Engineer: The target is the tRNA adenosine(34) deaminase TadA from Candidatus Legionella polyplacis.

Target sequence: MGIVYRTSDLFWMKKAYNFALIAKDEGEVPVGSVITTSEQTLVGYGWNQVLQKCDPCAHAEINAIRLAALNLKKFKLLDTMIYSTLEPCYMCAGAIIQSRIGRIIFSLRNIRNGACGSICNLFNNNLLNYRVKIDEGILELECSKLLDDFFDKCRKS

Starting minibinder: SSEYKVHIDSPYAEDIMMEVAYKFTKALEADESLAKHRNALKMPMAEGTKLVITIIGSKNGVETFKQIIEDVIKKYQ

Analyst: All structures here are modelled, so every effect on binding is a prediction, not a measurement.

Engineer: What happens when the binder takes Y to N at position 22, F to P at 24, K to L at 36 and A to V at 40?

Analyst: The candidate ranks far worse, with no reliable pose. Y22 originally rests against target I22 and W47 and hydrogen-bonds to E26. Losing that ring could hurt, as could proline within the first helix, but their effects are inseparable.

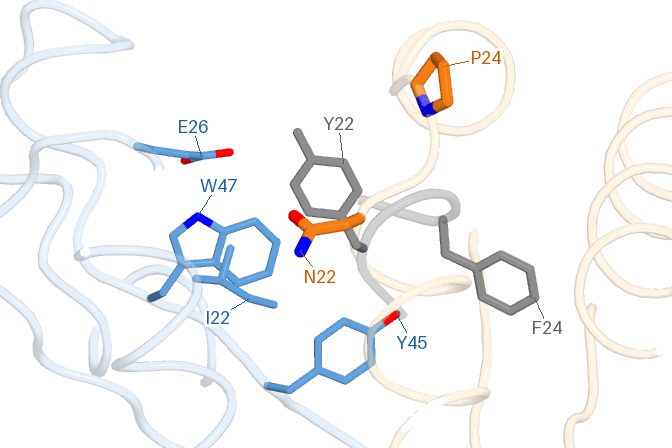
Y to N at 22 and F to P at 24, overlaid on the earlier pose by target I22, E26, Y45 and W47, with old side chains gray, new orange and target blue. Dashes in these pictures mark polar contacts in a single prediction; the text counts only contacts that most of the models share.

Engineer: And A to V at position 21 with K to M at 26?

Analyst: The modelled interaction gets much weaker, and the binder docks differently. Position 21 trades target F19 and Y45 for W47. Uncharged M26 meets target D25, giving up lysine's salt bridge to E26 and hydrogen bond to Q52.

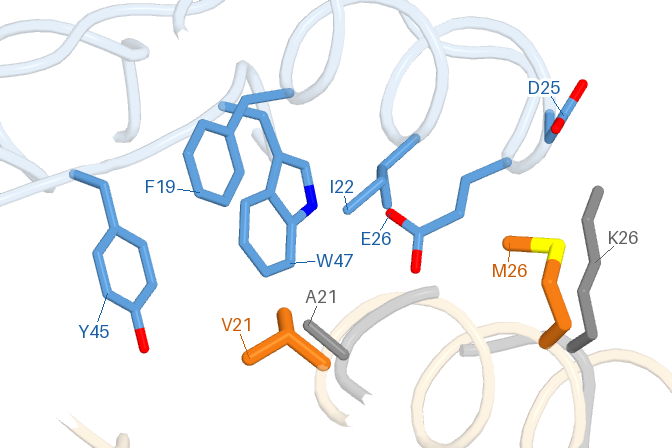
A to V at 21 and K to M at 26 near target F19, D25, E26 and W47, with the old binder superimposed on the new pose.

Engineer: How about A to M at position 21, F to L at 24, K to T at 26 and E to Q at 29?

Analyst: It underperforms badly in silico. The pose moves, though M21 still meets target F19 and Y45. T26 and Q29 lose the salt bridges to target E26 and K53, which may contribute.

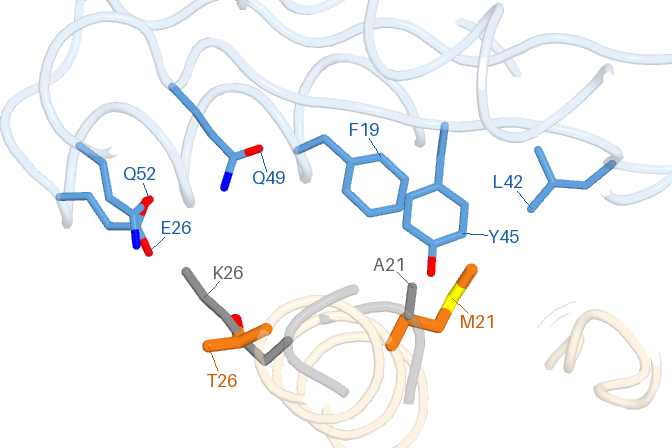
A to M at 21 and K to T at 26, with target F19, E26, Y45 and Q52.

Engineer: What about T to W at position 25?

Analyst: That ranks far worse. T25 sits against target W47, and with tryptophan no dependable pose emerges. The bulky ring may be hard to accommodate in this version of the binder.

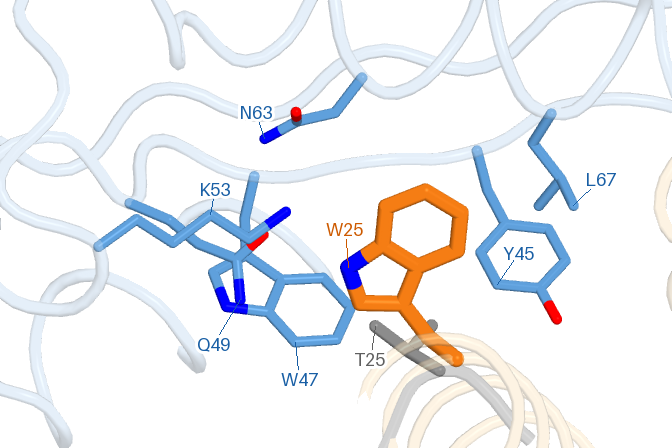
T to W at 25, overlaid on the earlier pose near target Y45, W47 and L67.

Engineer: And E to T at position 29?

Analyst: The modelled interaction weakens sharply, leaving the pose uncertain. E29 hydrogen-bonds to target Q49 and pairs with K53; threonine probably lacks the necessary reach and charge.

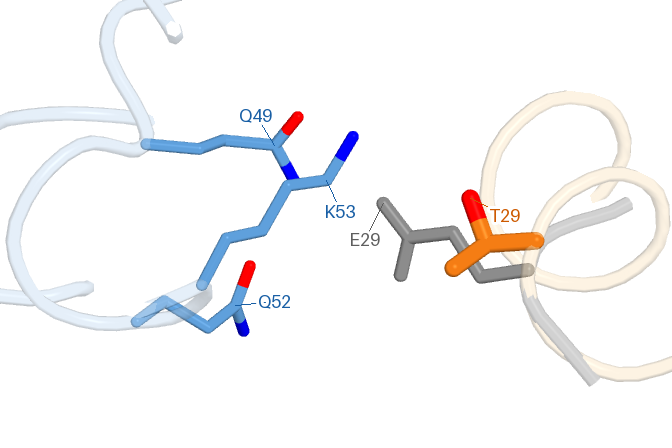
E to T at 29, overlaid on the earlier pose beside target Q49, Q52 and K53.

Engineer: What does G to S at position 57 do?

Analyst: It ranks better and becomes the best design so far. Neither residue holds a contact with the target, so any effect is presumably indirect, perhaps through stiffening the third strand. Binder E14 and M17 gain packing against target F11, while some hydrogen bonds disappear.

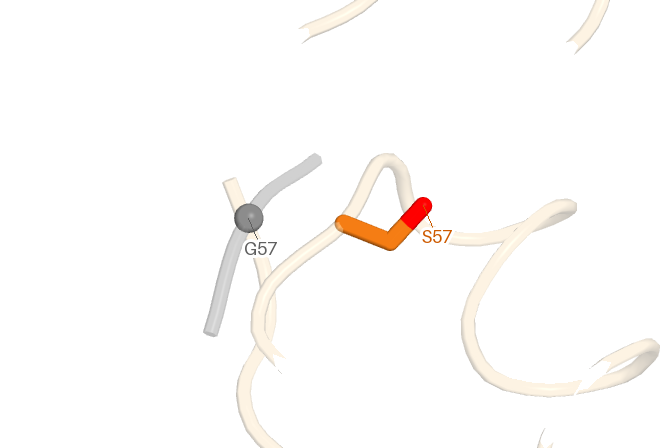
G to S at 57, with no target residue close enough to draw.

Engineer: Building on that, what about H to A at position 37, L to F at 41, M to F at 43 and A to E at 46?

Analyst: This outperforms it in silico, and all four carry forward. F41, in the second strand, pairs backbones with target L42 and lies against L42 and Y45. F43, in the following loop, covers target F11 and W12, bonding through its backbone to Q40. A37 and E46 make little or no contact. Aromatic packing plausibly helps, though no mutation is isolated.

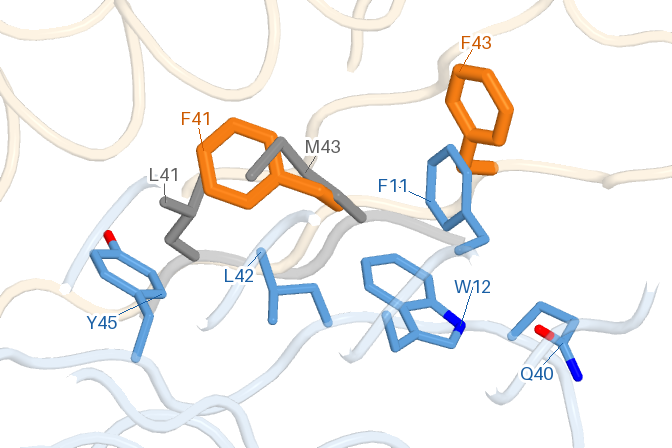
L to F at 41 and M to F at 43 by target F11, W12, L42 and Y45, with the old binder superimposed on the new pose.

Engineer: What if T to W at position 25 now comes with A to W at 35?

Analyst: The ranking is essentially unchanged, so neither is kept. W25 now reaches target Y45, Q49, N63 and L67 besides W47, while W35 only grazes L70. Binder A21 and R38 lose contacts, possibly offsetting that. Tolerance for W25 apparently depends on the surrounding sequence.

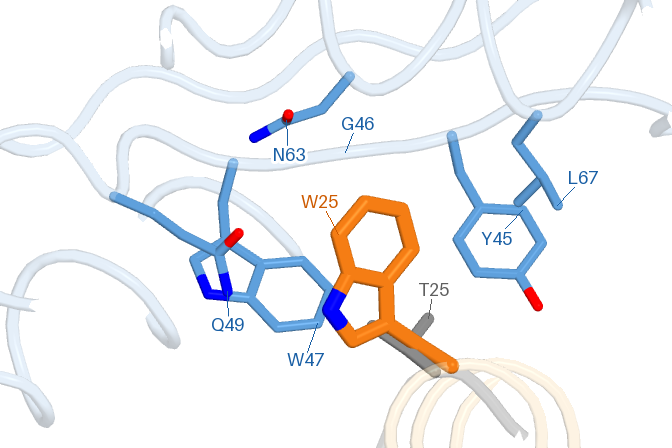
T to W at 25 among target Y45, W47, Q49, N63 and L67.

Engineer: And K to A at position 36 with R to F at 38?

Analyst: The modelled interaction gets weaker. Position 36 is peripheral either way, but R38 hydrogen-bonds to the backbone of target L70 and N71, at a helix end. Phenylalanine lies against N71 and L72 yet cannot donate those bonds, a likely cost.

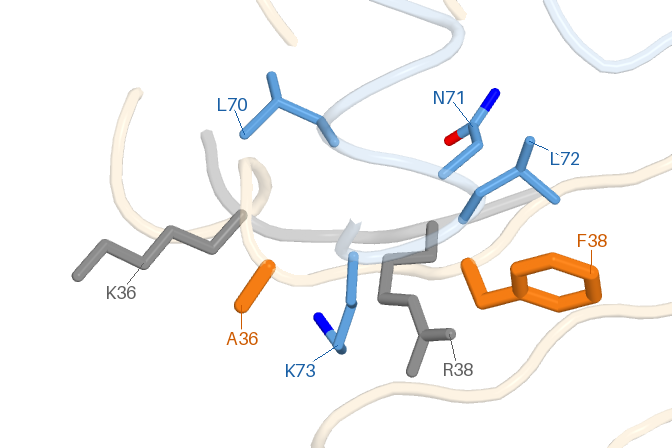
K to A at 36 and R to F at 38 beside target L70, N71, L72 and K73.

Engineer: How does N to Q at position 39 fare?

Analyst: It ranks about level and is not adopted. The longer amide preserves hydrogen bonds to target Y45 and N71 and adds packing against Y45 and L67, while binder F41 loses Y45.

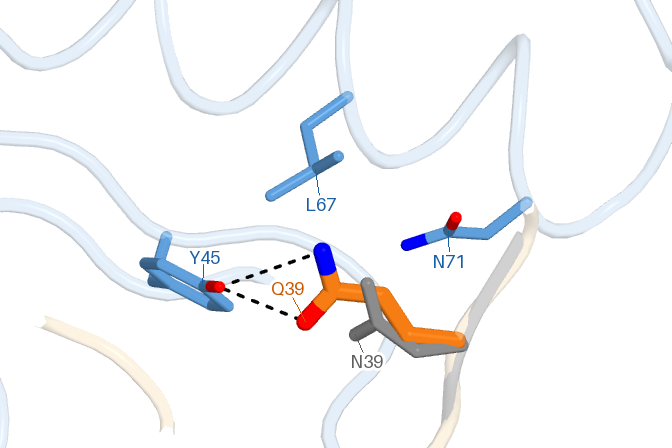
N to Q at 39 with target Y45, L67 and N71.

Engineer: What about A to S at position 40 and K to N at 42?

Analyst: The pair underperforms heavily in silico. Both strand positions start with only glancing contacts. S40 gains a hydrogen bond to target N71's backbone, but the binder slides and R38 loses its own, suggesting a disturbed strand placement.

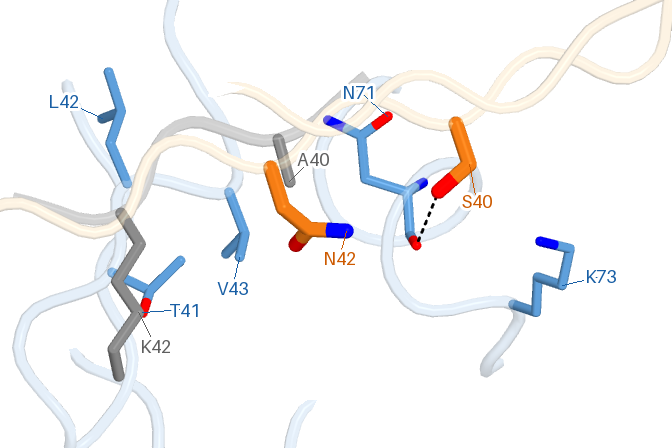
A to S at 40 and K to N at 42 near target T41, L42 and N71, with the old binder superimposed on the new pose.

Engineer: And F to H at position 41 with F to I at 43?

Analyst: This candidate ranks worse. H41 keeps the backbone pairing with target L42 but loses Y45; I43 keeps F11 but loses W12 and the Q40 bond. Large hydrophobic rings seem to cover this surface better.

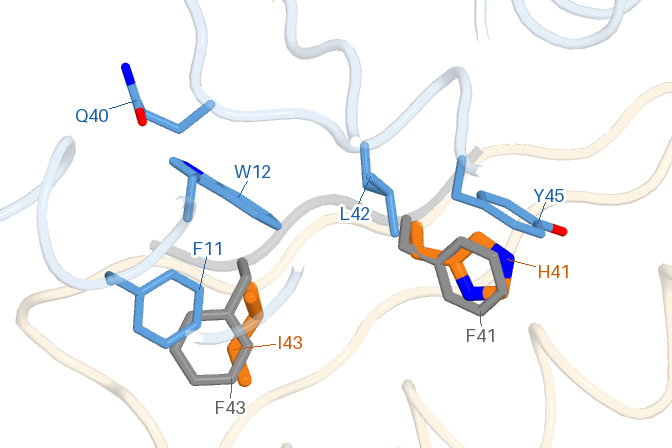
F to H at 41 and F to I at 43, with target F11, W12, L42 and Y45.

Engineer: How about A to L at position 21 and E to H at 29?

Analyst: The modelled interaction becomes far weaker. L21 adds target L42 to its contacts, but H29 replaces the K53 salt bridge with a hydrogen bond and loses Q49. Crowding, lost charge or both could be responsible.

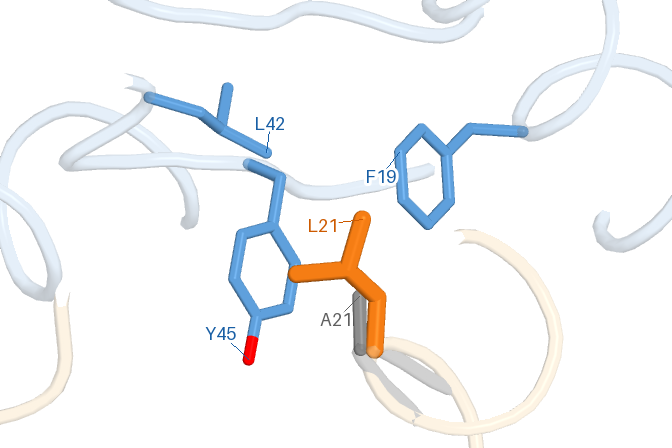
A to L at 21 against target F19, L42 and Y45.

Engineer: What about L to Y at position 28, R to E at 38, F to P at 41 and K to L at 42?

Analyst: It ranks much worse, and the pose is displaced. Y28 and L42 meet target L67 and N71 respectively, but E38 loses arginine's hydrogen bonds. P41, lacking a backbone NH, no longer pairs with target L42. Either loss could matter.

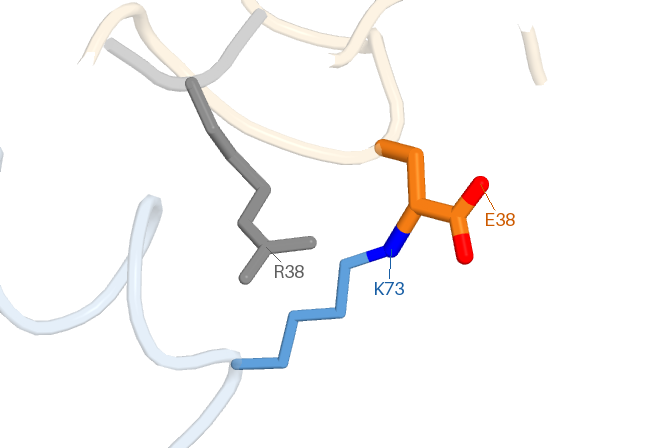
R to E at 38 near target K73, with the old binder superimposed on the new pose.

Engineer: And A to I at position 21 with F to Y at 24?

Analyst: In silico, it underperforms by a wide margin. I21 still meets target F19 and Y45, and Y24 makes no lasting contact. Binder E14 and M17 lose target F11, so the extra bulk may nudge the helix.

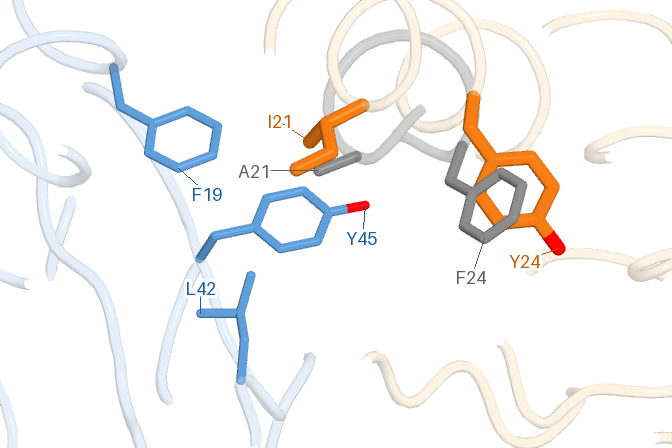
A to I at 21 and F to Y at 24, with target F19, L42 and Y45.

Engineer: What about L to M at position 28 and M to D at 45?

Analyst: The modelled interaction gets stronger, making this the best design so far. M28 only brushes target L67 and L70, and D45 abandons methionine's packing against S8, F11 and W12. Binder Y22 regains its bond to target E26 and M17 meets L42, but the contacts don't clearly explain the gain.

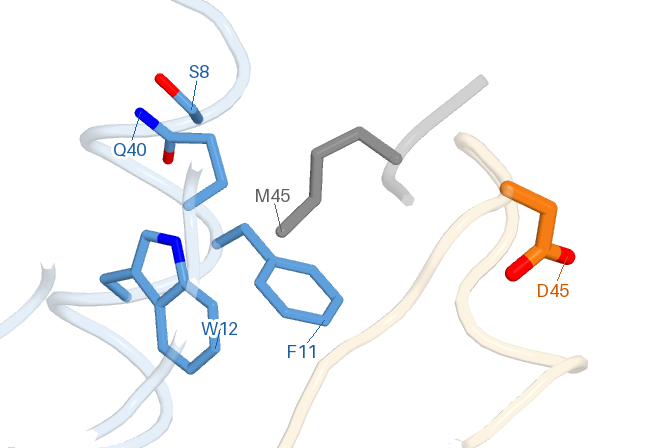
M to D at 45 near target S8, F11, W12 and Q40.

Engineer: And Y to R at position 22 with K to H at 26?

Analyst: The ranking holds steady, so neither is retained. R22 preserves packing against target I22 and W47 and forms salt bridges with D25 and E26. That may compensate for H26, which only hydrogen-bonds to target E26.

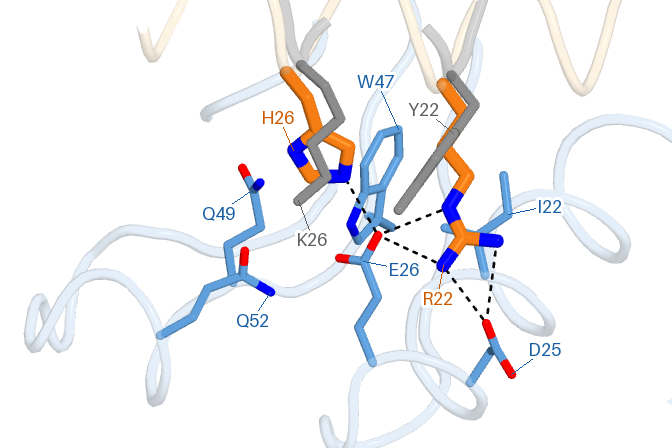
Y to R at 22 and K to H at 26, with target I22, D25, E26 and W47.

Engineer: Which design comes out on top?

Analyst: The one combining M28, A37, F41, F43, D45, E46 and S57. It ranks far better than the start, with a confidently predicted interface.

Final sequence: SSEYKVHIDSPYAEDIMMEVAYKFTKAMEADESLAKARNAFKFPDEEGTKLVITIISSKNGVETFKQIIEDVIKKYQ

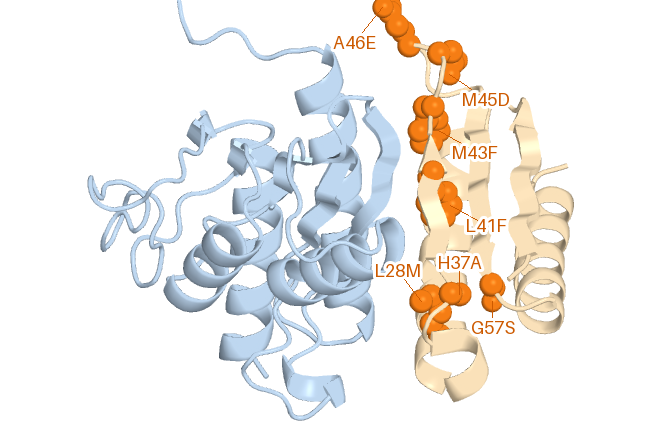
The final complex, with the target pale blue, the binder pale orange and side chains changed from the start as orange spheres.

Engineer: What does this target want from a binder?

Analyst: The predictions favor a helix and a strand working together. On the binder's helix, E14 pairs with target K15, while M17 and M18 pack around K15 and F19. Position 21 appears to suit alanine: every larger replacement ranks far worse, though always alongside other mutations. Position 22 favors a long or aromatic side chain over target I22 and W47, and T25 is the safer choice beside W47. Charge complementarity is favored through K26 or R22 facing target E26, and E29 facing K53.

Along the strand, the predictions favor R38 bonding to the target's backbone at L70 and N71, an amide at 39, and phenylalanines at 41 and 43 covering target L42, Y45, F11 and W12. They argue against removing E29's charge, replacing R38, or placing proline in the helix or pairing strand. Extra contacts alone do not ensure stronger predicted binding.